The target was a 3'-5' exoribonuclease from Enterobacteriaceae: MFTHLMVDLETMGKKPGAPIVSIGAVFFDPSSGKTGAEFYQVINLESSMSFGARPDASTILWWLKQSSEARSAIVVDDTVGLLEALELFLDFIAENAANGSRTVQLWGNGSSFDCSLLEAAFELADTPFPIPHWNYRDVRTVVELGKAVGLNSRYEIPFEGDQHNALADARHQVKYVSAIWQRLTAI

The starting design was a 65-residue minibinder: MRRYSRRTEAARRRMEELYRRMVETDSTREFVRAWREMRALGKGSPDAREIYKEFIKMAREELRR

This is the structural model for those sequences.
């Protein structure tokens, strides 16, 4: 029923090839603000590294400085390996995308981070990614357009849930992206 | 040019069919099914694994067009 997919990643690095430690994703319609299916998966760090993912020191140190609640979201017993997580994500897309994966519009914050790191994870696992790169959408670009028309929705809409939880972050991004989208497309 | 066993050559031919389905289909379900079958075929031998990797690389390149 939906064609827009907001993704947010928590990672152990900032460059493509870094381990993804969780994926949060929300299907949505920016013109109505309605949301559809949601996805959340914590990915086993050792599994990602066995595929060749490489963490960076600054990101490890950043995690050590976060609250116990934020760290506990990615240090859980119920994780899956990288390949299984990517399979689950593809199944989620296959079951919930309105018109197939080639029409899915994938949002990242920014797309050069979330979309690129996701692509790199698929490449490490020898797994093809069906969403075409010309459908990547950038939350940061939309936020700047909002500011240009006097709308500061990112900071005015209250955050709900745990910050630095990938799914909570994706939900919040859907809210303010949709608000800006509706303002920009109003006649 | 390396000569494959009969089983590996059959796997290669099937993977080529699955590759074409993956890059031509608009259906995510068909994409995932073709990919899973191709991956299963790639587990049949070390040669089949290398053939699988080459088809995945080709698919990635084709889907970026």

The site combined a helical face of the target, running from L83 to E95, with loops around S101 and from D126 to H133. The binder's second helix lay against the helical face, while its third followed the longer, proline-rich loop. All structures and outcomes here were predicted by a model rather than measured, and real binding may differ. Each candidate was made from the best design so far, the incumbent, and compared with it.

The first candidate changed R to Y at position 36, in the binder's second helix, and ranked far lower. R36 had formed salt bridges with the target's E87 and D91, and with tyrosine there was no reliable prediction of the complex. Losing the positive charge opposite this acidic patch was the likely cause.

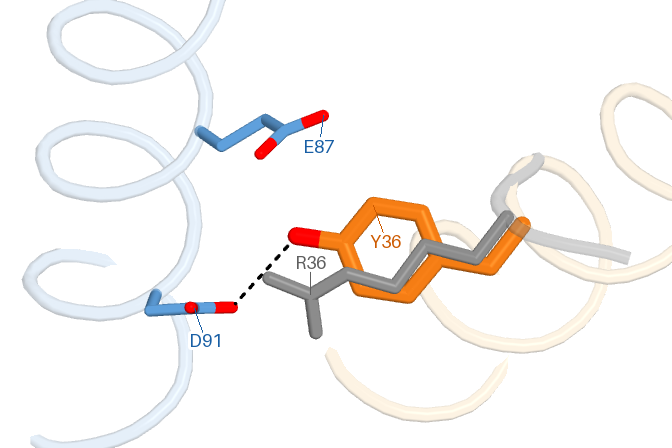
R to Y at position 36, with the old side chain in gray, the new one in orange, and target residues E87 and D91 in blue. Dashes in these pictures mark polar contacts in a single prediction; the text follows the consensus of the predictions, so the two can differ.

Changing L to W at position 63, in the third helix, reduced predicted binding. The leucine had only grazed the target's R102, F129 and W134, yet the substitution left the binder's placement uncertain. There may have been too little room for the large indole ring.

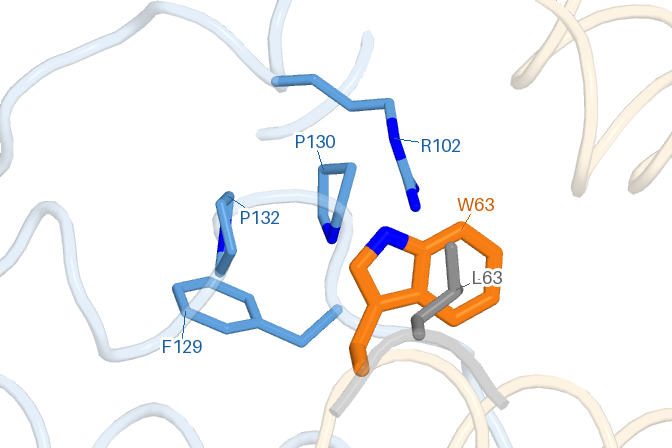
L to W at position 63, beside target residues R102, F129, P130 and P132.

With I to L at position 56, also in the third helix, the design ranked far lower. I56 had rested against the target's D126 and P128, whereas the leucine version could not be docked with confidence. These side chains differ only in branching, which suggested sensitivity to shape close to the loop.

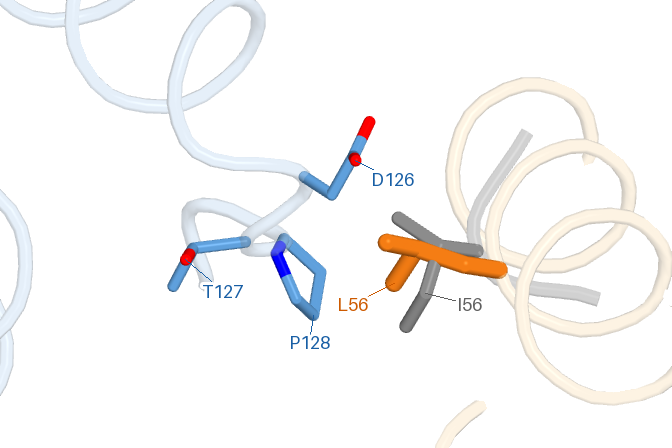
I to L at position 56, facing target residues D126, T127 and P128.

Next came W to L at position 35, in the second helix, which ranked lower. The tryptophan had spanned the target's helix at L83, E87 and L90 and its loop at T127 and P128. Leucine gave no dependable binding arrangement, probably because it was too small to bridge those surfaces.

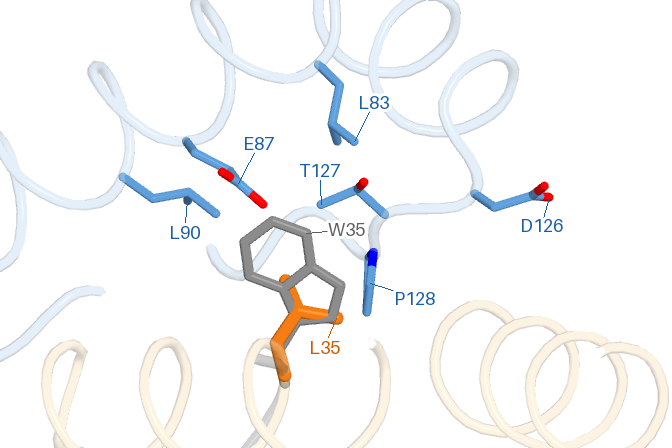
W to L at position 35, among target residues L83, E87, L90, T127 and P128.

Substituting R to Q at position 64, at the end of the third helix, improved predicted binding. The arginine had made a salt bridge with the target's E119 and contacted H133. Glutamine gave up the salt bridge, but hydrogen-bonded to the target backbone at I131 and H133 and to the H133 side chain, while leaning on P132. Its amide can both donate and accept hydrogen bonds, which plausibly suited the exposed loop. This candidate became the incumbent.

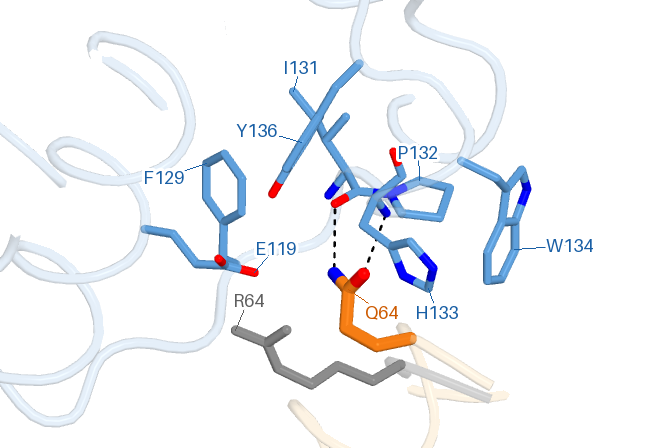
R to Q at position 64, with target residues E119, I131, P132 and H133.

After V to I at position 32, in the second helix, predicted binding was essentially unchanged. Both side chains sat against the target's L90, and the extra carbon found no new partner. The incumbent kept its valine.

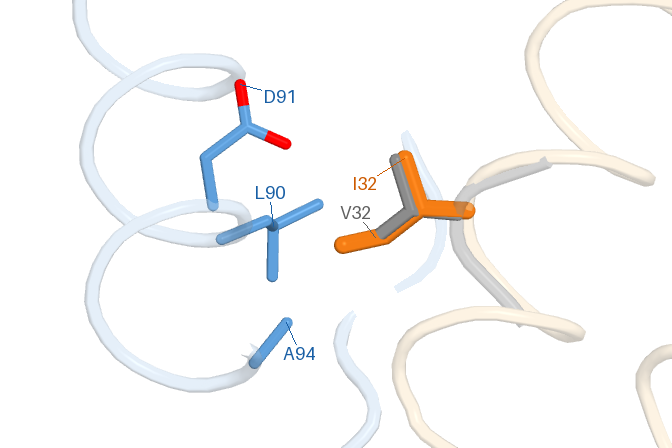
V to I at position 32, near target residues L90, D91 and A94.

A candidate combining T to Q at position 28 with W to F at position 35 ranked far lower. Early in the second helix, T28 had nestled against the target's I93, A94 and S101, hydrogen-bonding to the serine's backbone and side chain. No trustworthy complex emerged for the new design. Glutamine may have been too long for that niche, or phenylalanine too small to replace W35, but their effects could not be separated.

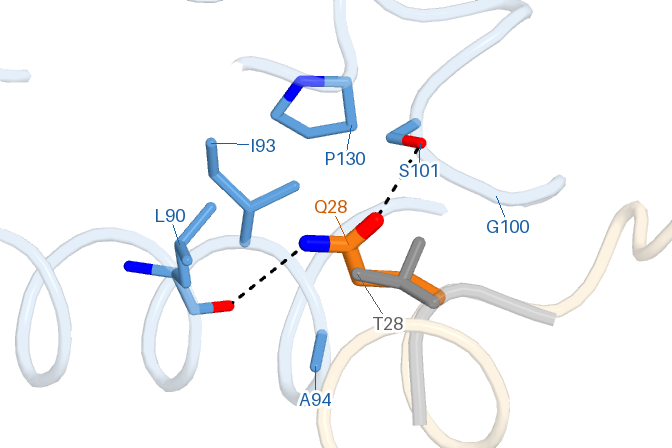
T to Q at position 28, alongside target residues I93, A94, G100 and S101.

At the binder's C-terminus, R to D at position 65 reduced predicted binding. Both residues merely brushed the target's W134, so the contacts did not explain the drop.

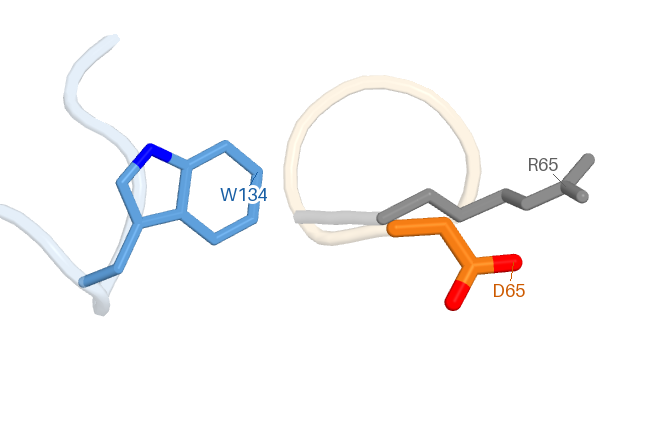
R to D at position 65, next to the target's W134.

Another substitution there, R to Y at position 65, also ranked lower. The aromatic ring made only the same glancing contact with the target's W134. Both replacements removed a positive charge, which may have mattered near a largely acidic site.

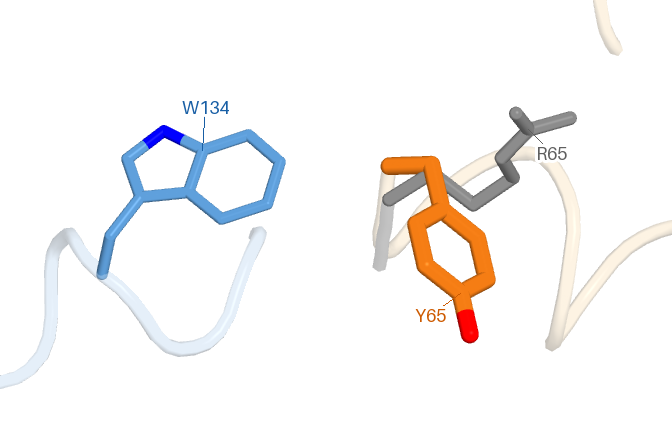
R to Y at position 65, with the target's W134.

Pairing D to A at position 26 with F to Y at position 31 reduced predicted binding. Position 26, in the loop between the binder's first two helices, stayed on the fringe near the target's G100. In the second helix, Y31 kept the phenylalanine's contacts with the target's P128 and P130 and added a hydrogen bond to the P128 backbone. Aspartate often stabilizes the start of a helix, so its loss may have outweighed that bond, although neither substitution was tested alone.

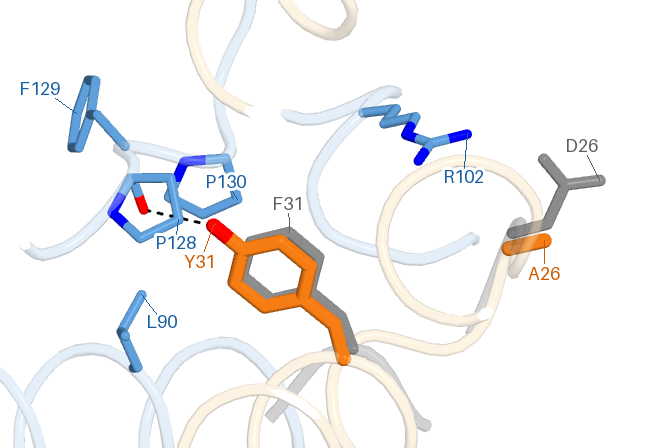
F to Y at position 31 and D to A at position 26, with target residues R102, P128 and P130.

The combination of E to Q at position 24 and L to G at position 63 ranked lower. Position 24, in the first helix, had no lasting contact with the target in either form. G63 made a backbone hydrogen bond to the target's R102, but the leucine's light contacts with the long loop disappeared, and the binder's W35 lost touch with the target's L83. Flexible glycine may have loosened the third helix, though a cost at position 24 could not be excluded.

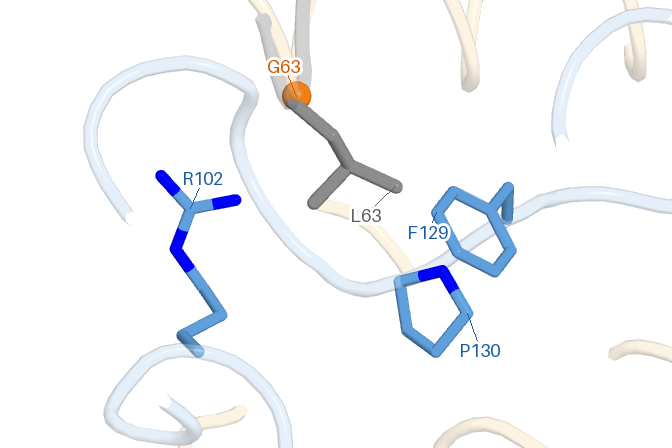
L to G at position 63, near target residues R102, F129 and P130.

In the first helix, M to H at position 22 reduced predicted binding. Methionine had lain against the target's P128, while histidine found no stable partner. Elsewhere, the binder's R39 gained a hydrogen bond to the target's T127 and its R49 a salt bridge with D126, but its W35 came away from L83, E87 and L90 on the target helix. The new polar contacts apparently did not make up for the lost packing.

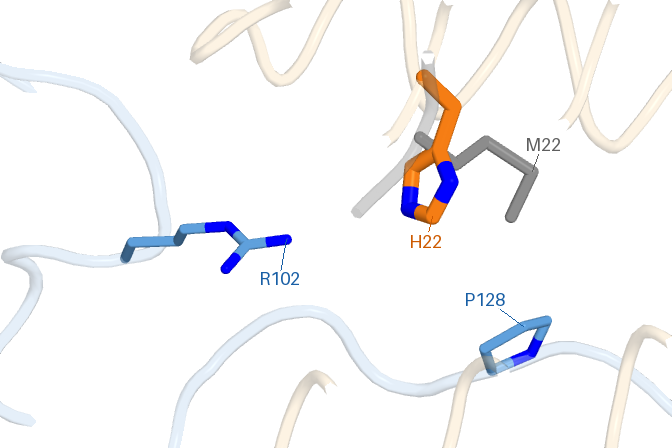
M to H at position 22, beside target residues R102 and P128.

The candidate with R to Q at position 60, in the third helix, ranked higher. Arginine had leaned on the target's E123, whereas glutamine settled against F129 and hydrogen-bonded to its backbone. As at position 64, engaging the loop's main chain seemed to be what helped. The new incumbent carried both Q60 and Q64.

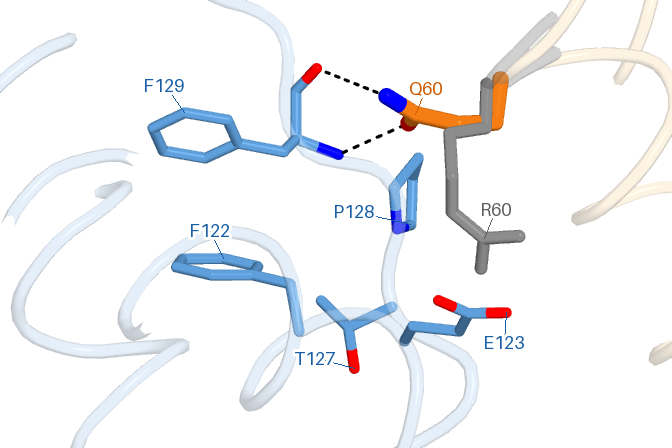
R to Q at position 60, with target residues E123, P128 and F129.

Making Q to R at position 60 together with Q to N at position 64 left the ranking about level. The shorter N64 still reached the target's H133 but no longer I131 or P132. This time R60 hydrogen-bonded to the target's Y136 and to the backbone of F129 and I131, and formed a salt bridge with E119. Arginine thus appeared able to take over part of the grip on the loop. The incumbent retained both glutamines.

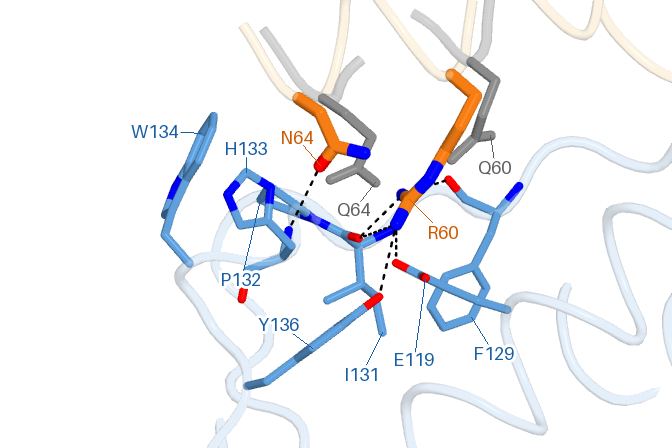
Q to R at position 60 and Q to N at position 64, with target residues E119, F129, I131, H133 and Y136.

When F to Y at position 31 was combined with I to A at position 56, predicted binding improved. Y31 again hydrogen-bonded to the backbone of the target's P128 and lay against P130, while A56 touched P128 but no longer D126 or T127. The binder's A59 and Q60 now met the target's P128, and its Q64 reached the F129 backbone. In exchange, the binder's W35 lost its packing with the target's P128, as did Q60 with F129. The small alanine may have let the third helix settle closer to the loop, but the gain belonged to the pair, and both were carried forward.

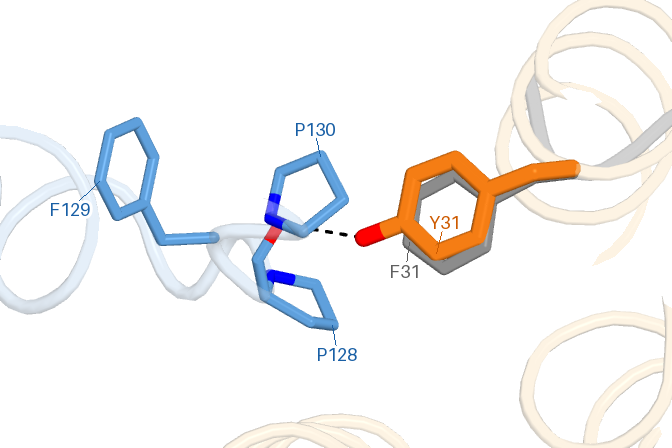
F to Y at position 31, against target residues P128, F129 and P130.

With A to I at position 59, in the third helix, predicted binding was about the same. Isoleucine contacted the target's P128 as alanine had, while the binder's M22 and Q60 lost their hold on that proline. The extra bulk seemed only to displace its neighbours, and the incumbent stood.

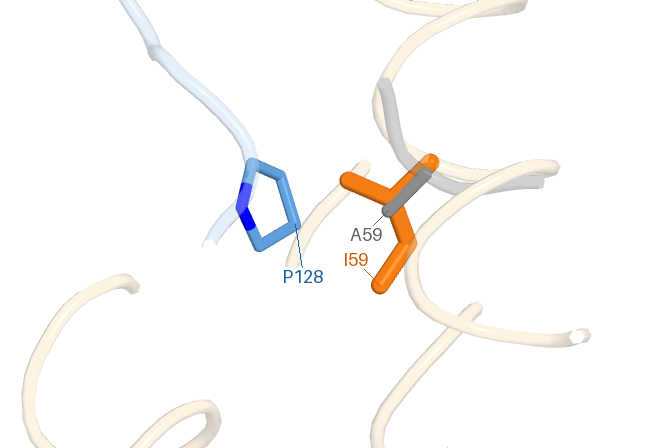
A to I at position 59, facing the target's P128.

The best design carried Y31, A56, Q60 and Q64, had a confidently predicted interface, and ranked far higher than the start: MRRYSRRTEAARRRMEELYRRMVETDSTREYVRAWREMRALGKGSPDAREIYKEFAKMAQEELQR

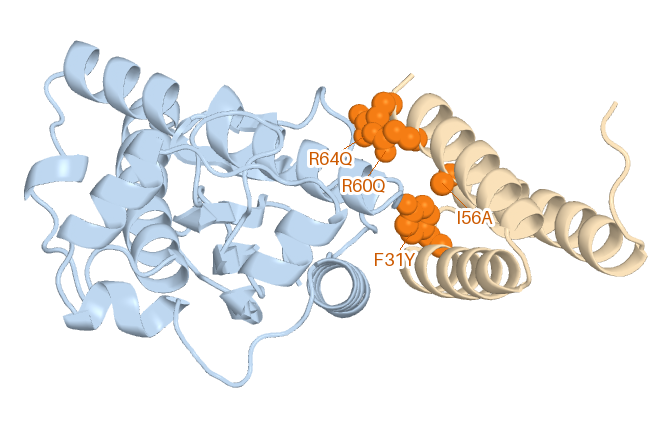
The whole final complex, with the target in pale blue, the binder in pale orange, and side chains that differ from the start as orange spheres.

Against the target's helical face, the predictions favored keeping the binder's original residues: a broad tryptophan at 35 across L83, E87 and L90, a positive arginine at 36 opposite D91, and valine or isoleucine at 32. A small hydrogen-bonding threonine at 28 appeared to suit the target's S101, though it was never changed alone.

Along the target's proline-rich loop, they favored close packing around P128 and hydrogen bonds to the exposed backbone. On the binder, that meant methionine at 22, tyrosine at 31 paired with alanine at 56, and glutamines at 60 and 64, with R60 and N64 a comparable pairing. Added bulk at 59 brought no benefit. The predictions argued against shrinking W35, removing the arginine at 36 or 65, placing histidine at 22 or leucine at 56, and replacing L63 with tryptophan or, less certainly, glycine.